User: A lone cysteine sits midway along the site on this target, a BON domain-containing protein from Myxococcia. I have its sequence and a 69-residue minibinder.

Target: MWKKAVFGTVSAGFFGYVIWLSCLSPARHQIEWDVATRVRDVLERTGFEEVVPVVDGRDVELRGGVSSASEARRAERIVRMVRGVRVVRMDLRVAGEDSLGGGES

Starting binder: SKLIKIIKVFIIVLKILKKIRKKANKKMEEVLRKNGDYDKFYKILGDLIKKHIKIHIIEFKIIYKILND

In silico complex, binder last:
Amino acid sequence: MWKKAVFGTVSAGFFGYVIWLSCLSPARHQIEWDVATRVRDVLERTGFEEVVPVVDGRDVELRGGVSSASEARRAERIVRMVRGVRVVRMDLRVAGEDSLGGGES
Amino acid sequence: SKLIKIIKVFIIVLKILKKIRKKANKKMEEVLRKNGDYDKFYKILGDLIKKHIKIHIIEFKIIYKILND
Repeated sequence: MWKKAVFGTVSAGFFGYVIWLSCLSPARHQIEWDVATRVRDVLERTGFEEVVPVVDGRDVELRGGVSSASEARRAERIVRMVRGVRVVRMDLRVAGEDSLGGGES
Repeated sequence: SKLIKIIKVFIIVLKILKKIRKKANKKMEEVLRKNGDYDKFYKILGDLIKKHIKIHIIEFKIIYKILND
């Protein structure tokens, strides 16, 4: 009874780990890659070249710099609309006065 | 010997699961890339995990029997 219980527990742990490595970890990577690709694309298209997305599953943290607080809010709204994004967190710096030119191509 | 039998079981299971994963992963990638359909993605992933569990239970029973022969 004791030896069978130990064997069963160790086997279940091993198979759980194998399933995690074979199924769950690759699926997580697929999701993260898809979200990161979509978010990077939209940030580039909308002019946020200094904003870098950090993706954890379907959660996105925006890091880097923006020209104003209103631009930070715009970036958040845009990224929140991207398919697959669940949570958006902000860690952005607002540029100093030297960068107040904003918006012009 | 017992070791050779166990290795053969392990290889057979690896081959079966590899085929199952290949098919599922192709579908999973397609549903994300095409439409970002997370509900369908998770359904395919769940089915894949169920198949792995079923096959690993069979594998466990065979190996346990070999060890207690």

How do they meet?

Model: The binder's second helix runs along the target from Lys4 past that cysteine, Cys23, to Ile31. Its first helix and connecting loop reach target Asp34, Arg38 and Arg83. All structures and binding changes here are computed, with no measurement to confirm them. Mutated positions are always the binder's, and the residues they touch are the target's.

User: Leu32 packs on Gln30, Ile31 and Asp34, with a backbone hydrogen bond to Arg38. Phe41 contacts Ala27, Gln30 and Ile31. Would L32Y/F41Q bind better or worse than the start?

Model: Far worse, by prediction, with no reliable pose. A bulkier residue at 32 and a polar one at 41 may both disturb the packing around target Ile31.

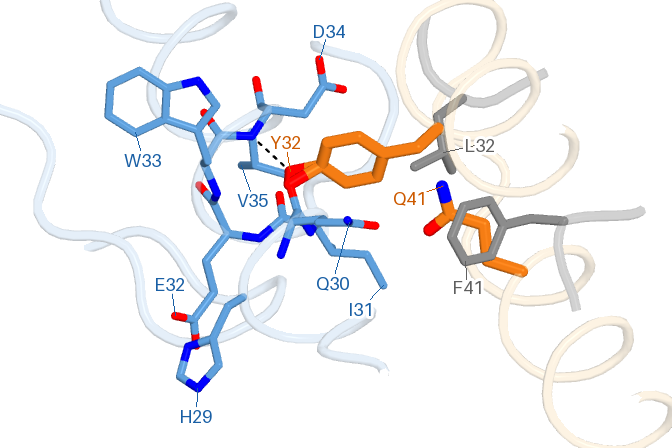
L32Y/F41Q near target Gln30, Ile31 and Asp34, with old side chains gray, new ones orange and target residues blue. Dashes in these pictures mark polar contacts in a single prediction; a bond that most other predictions lack is treated as absent in the text.

User: Asn25 grazes Gln30, and Phe60 lies on Phe7, Gly8 and Ser11. What happens with N25F/F60Y?

Model: Predicted binding improves, making this the working design. Phe25 covers Cys23, Pro26 and Ala27 and makes a backbone hydrogen bond to Gln30, while Tyr60 keeps the old contacts. Extra buried surface may help, but neither mutation is isolated.

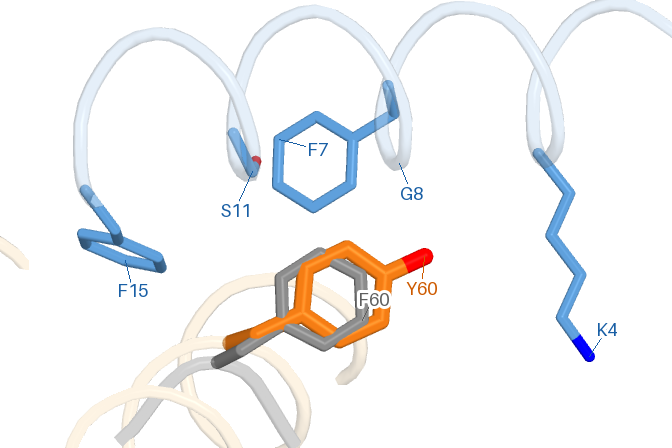
F60Y beside target Phe7, Gly8 and Ser11.

User: Leu48 rests on Cys23, and Ile53 brushes Ile19. Is L48K/I53V a stronger binder?

Model: No, it is predicted to be weaker. Both positions keep their contacts, but binder Phe25 loses Cys23 and Ala27. A charge may sit poorly on this nonpolar patch.

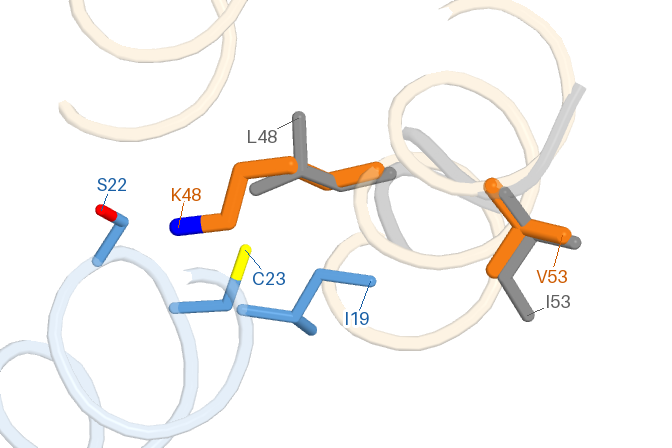
L48K/I53V near target Ile19, Ser22 and Cys23.

User: Leu32 now packs on Ile31 and Asp34, Gly36 skims Arg38 and Arg83, and Leu67 meets Phe7. Does L32Y/G36W/L67F leave binding unchanged?

Model: No, computed binding falls sharply, and the pose is uncertain. L32Y appears in both steep losses, suggesting limited room there, though tryptophan could also crowd the loop.

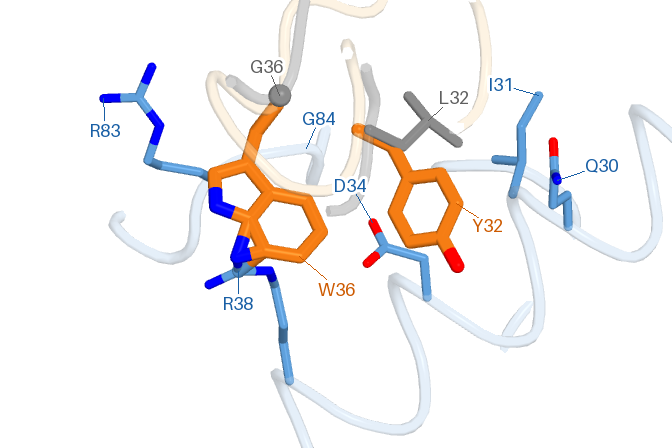
L32Y/G36W near target Ile31, Asp34, Arg38 and Arg83.

User: Ile49 contacts Ile19 and Leu24, His56 contacts Phe15 and Ile19, and Tyr60 covers Phe7, Gly8 and Ser11. Does I49W/H56K/Y60A undermine the working design?

Model: Yes, severely in the prediction, leaving no dependable pose. Added bulk, added charge and a lost ring could each spoil the fit along this greasy helix.

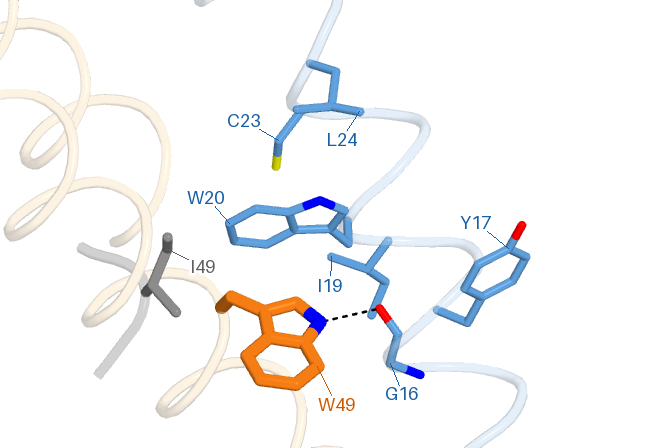
I49W near target Ile19, Cys23 and Leu24.

User: Binder Tyr38 packs on Ile31, Arg58 and Gly84, and His52 on Ile19 and Cys23. Would Y38N/H52V bind better or worse?

Model: Much worse, as modelled, with no settled placement. Both replacements are smaller and probably cannot span the surfaces the rings cover.

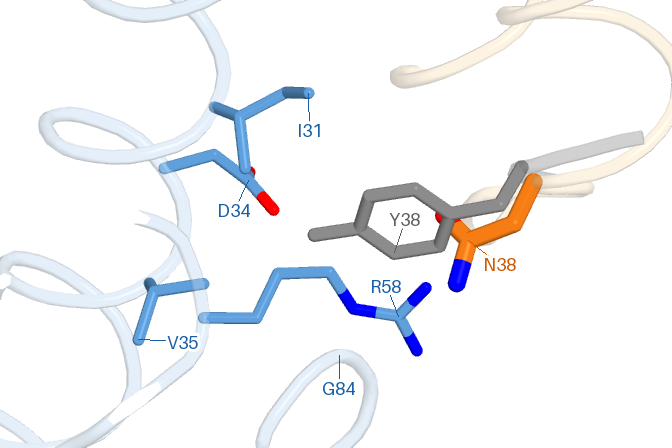
Y38N, laid onto the earlier design's pose, near target Ile31, Arg58 and Gly84.

User: Ala24 has no steady contact, while Phe25 covers Cys23, Pro26 and Ala27. What happens with A24P/F25N?

Model: Binding is expected to stay level, so the working design stands. Pro24 stays off the target, and Asn25 keeps only the backbone bond to Gln30. Phe25's packing thus looks dispensable, which hints that Tyr60 contributes to the earlier gain.

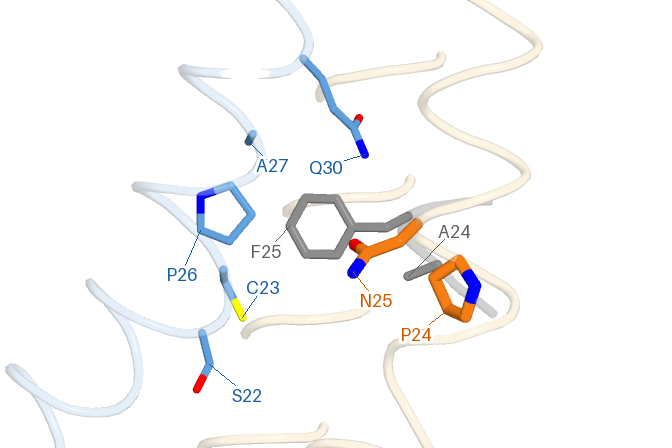
A24P/F25N near target Cys23, Pro26, Ala27 and Gln30.

User: Phe10 makes no lasting contact, Phe41 sits on Ala27 and Ile31, and Ile49 on Ile19 and Leu24. Is F10Q/F41V/I49L stronger?

Model: No, it is predicted to be far weaker. Gln10 stays clear, Val41 reaches only Ile31, and Leu49 trades Ile19 for Cys23. Losing the ring at 41 is a plausible cause, and new contacts elsewhere do not compensate.

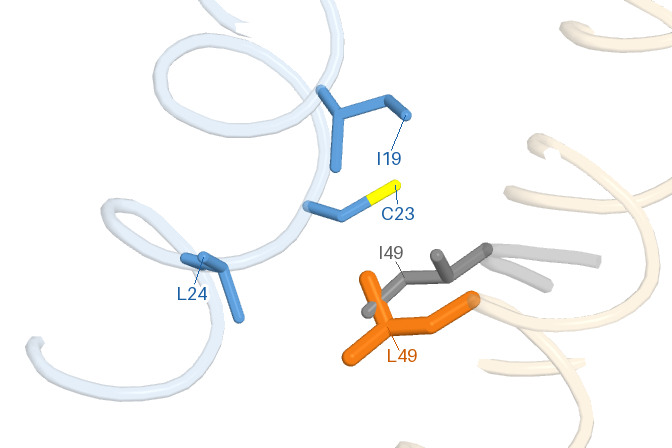
I49L beside target Ile19, Cys23 and Leu24.

User: Phe41 and Tyr42 both lean on Ile31, with Phe41 also on Ala27. Does F41Y/Y42M leave binding unchanged?

Model: Yes, predicted binding is about the same, and the variant is not kept. Tyr41 retains the packing and adds hydrogen bonds to Gln30 and the Ala27 backbone, while Met42 hardly reaches Ile31. A gain and a loss may cancel.

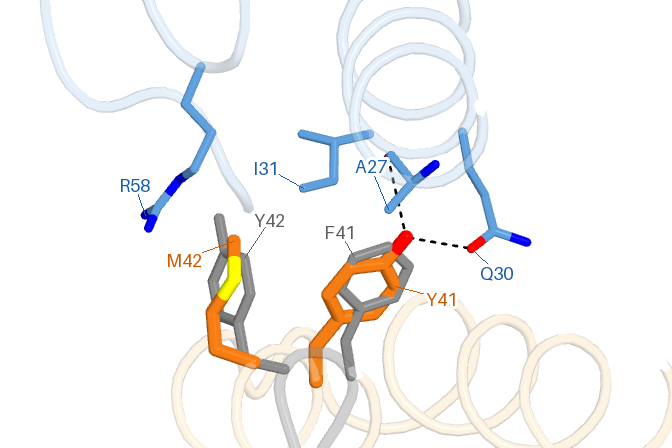
F41Y/Y42M near target Ala27, Gln30 and Ile31.

User: Leu48 contacts Cys23, and Tyr64 lies against Lys4 and Phe7. Does L48A/Y64Q undermine the working design?

Model: Yes, modelled binding weakens. Ala48 loses steady contact and Gln64 only grazes Phe7, so reduced nonpolar packing is the likely cost.

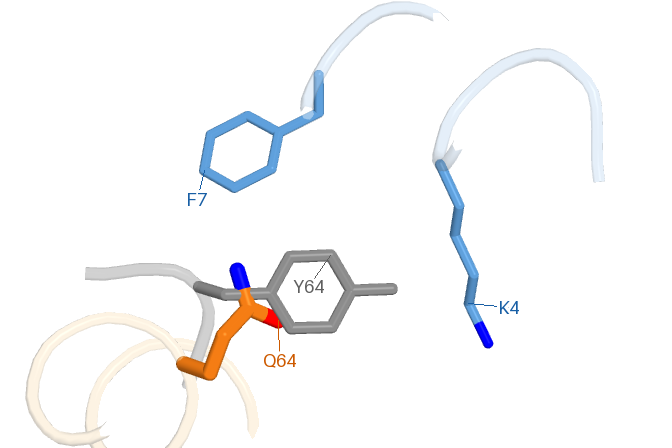
Y64Q near target Lys4 and Phe7.

User: Phe41 packs on Ala27 and Ile31, and Ile63 just reaches Phe7. Would F41R/I63V bind better or worse?

Model: Far worse in the prediction, without a trustworthy pose. Trimming position 63 seems minor, so suspicion falls on putting a charge against target Ile31.

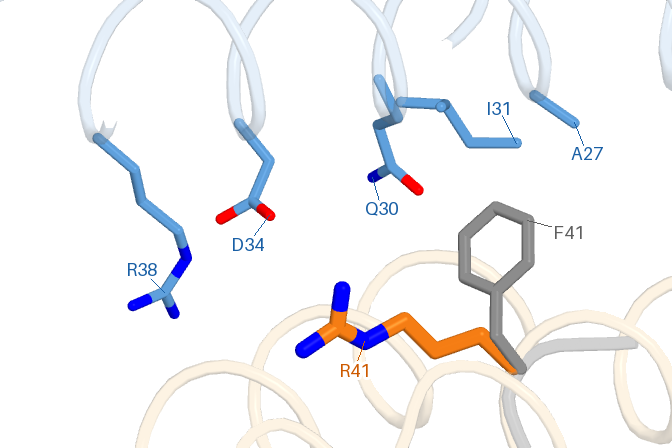
F41R, laid onto the earlier design's pose, near target Ala27, Gln30 and Ile31.

User: Met28 lightly touches Ala27 and Gln30, while binder Tyr38 spans Ile31, Arg58 and Gly84. What happens with M28S/Y38H?

Model: Predicted binding deteriorates greatly, and no clear pose emerges. Histidine, like asparagine, may be too small and polar to replace this tyrosine, though neither change comes alone.

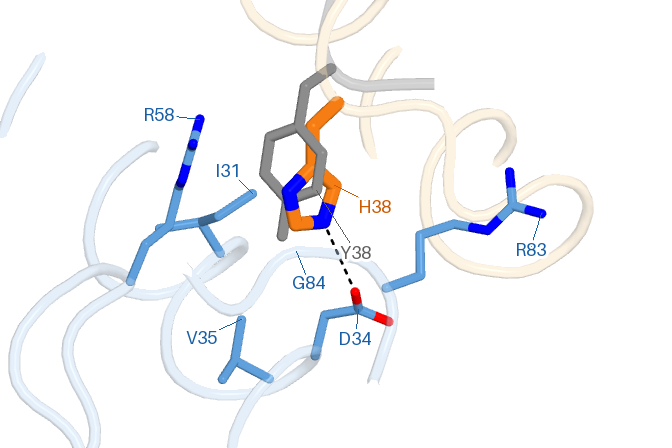
Y38H near target Ile31, Arg58 and Gly84.

User: Glu29 brushes Gln30, and Arg33 has a backbone hydrogen bond to Arg38. Is E29D/R33I stronger?

Model: No, it is expected to bind about as well and is not adopted. Asp29 hydrogen-bonds to Gln30 without evident benefit. Ile33 keeps the backbone bond, which presumably needs no particular side chain.

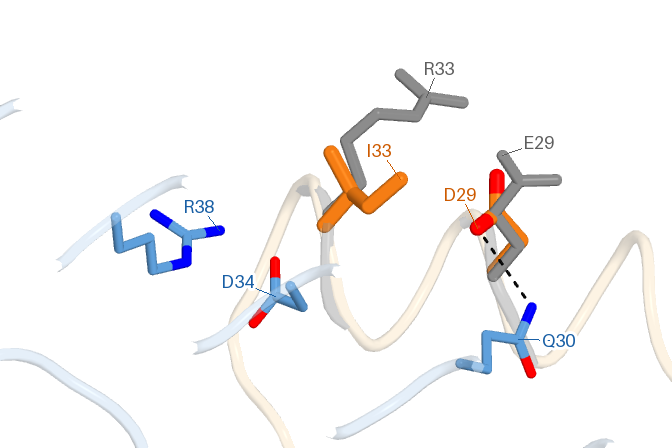
E29D/R33I near target Gln30, Asp34 and Arg38.

User: Glu29 grazes Gln30, Gly36 skims Arg38 and Arg83, and Phe41 rests on Ala27 and Ile31. Does E29R/G36S/F41Y leave binding unchanged?

Model: No, computed binding goes up, and this becomes the working design. Ser36 hydrogen-bonds to both arginines, Tyr41 again bonds to Gln30 and the Ala27 backbone, and Arg29 remains peripheral. Small or well-fitted polar groups probably help here, though the credit cannot be divided.

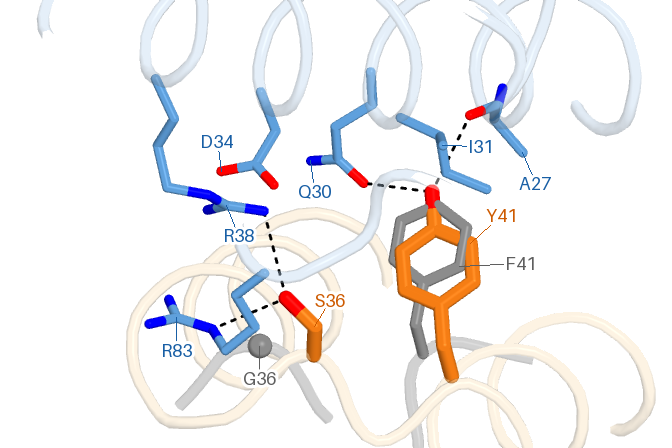
F41Y/G36S near target Ala27, Gln30, Arg38 and Arg83.

User: Leu32 packs on Gln30, Ile31 and Asp34, and both it and Arg33 now make backbone bonds to Arg83. Does L32P/R33E undermine the working design?

Model: Yes, the predicted loss is large, with no credible pose. Proline may distort the helix end that presents those backbone groups, and the charge reversal could contribute.

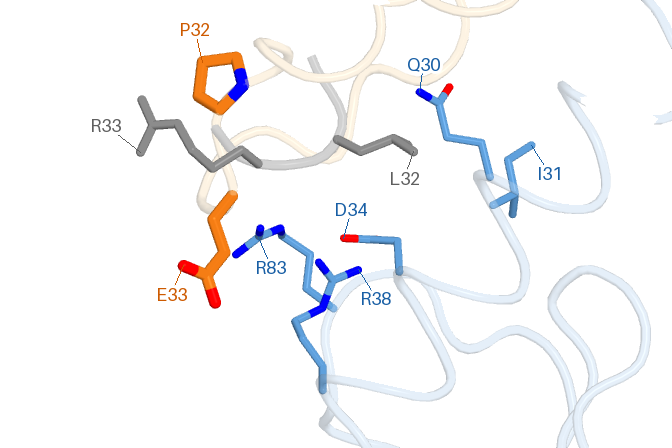
L32P/R33E, laid onto the earlier design's pose, near target Ile31, Asp34 and Arg83.

User: Arg21 packs on Ser22, Leu48 on Cys23, and Ile53 brushes Ile19. Would R21K/L48F/I53Y bind better or worse?

Model: Worse, by prediction. Lys21 bonds to the Ser22 backbone and meets Pro26, Phe48 keeps Cys23, and Tyr53 packs on Ile19. However, binder Ile49 and His56 both lose Ile19, and Ile49 loses Leu24, so the larger rings may displace useful neighbors.

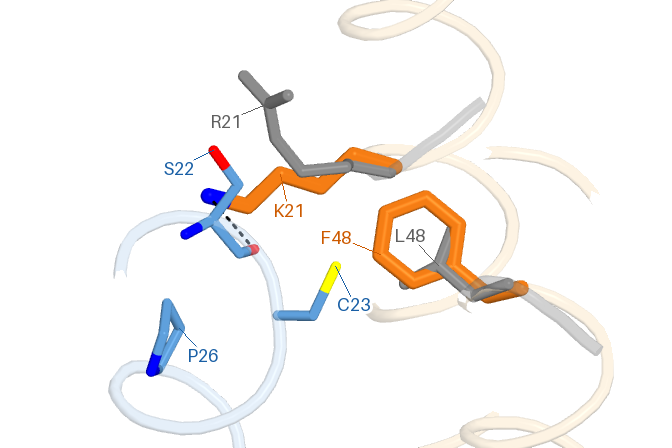
R21K/L48F near target Ser22, Cys23 and Pro26.

User: Which design comes out best overall?

Model: The one carrying N25F/E29R/G36S/F41Y/F60Y, which is predicted to bind far better than the start and has a confidently modelled interface.

Final binder: SKLIKIIKVFIIVLKILKKIRKKAFKKMREVLRKNSDYDKYYKILGDLIKKHIKIHIIEYKIIYKILND

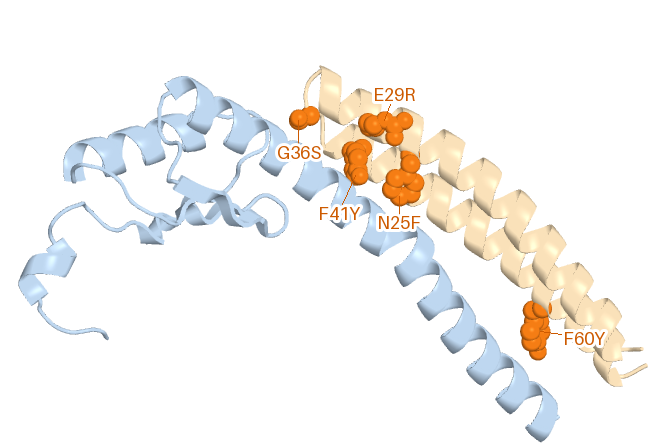
The final complex, with the target pale blue, the binder pale orange and side chains that differ from the start as orange spheres.

User: What does this target want from a binder?

Model: The predictions favor close packing around target Ile31, supplied by binder Leu32, Tyr38 and an aromatic ring at 41. Tyrosine at 41 and serine at 36 add hydrogen bonds to target Gln30, Arg38 and Arg83.

Along target Ile19 to Leu24, they favor medium aliphatic side chains at binder 48 and 49, with His52 and His56 retained. Near target Phe7, they favor tyrosines at 60 and 64. Binder positions 25, 29 and 33 look more tolerant.

Since mutations always come in groups, each preference is an inference. The pattern argues against tyrosine or proline at 32, shrinking 38, losing the ring at 41, and placing charges or oversized rings along the target's nonpolar helix.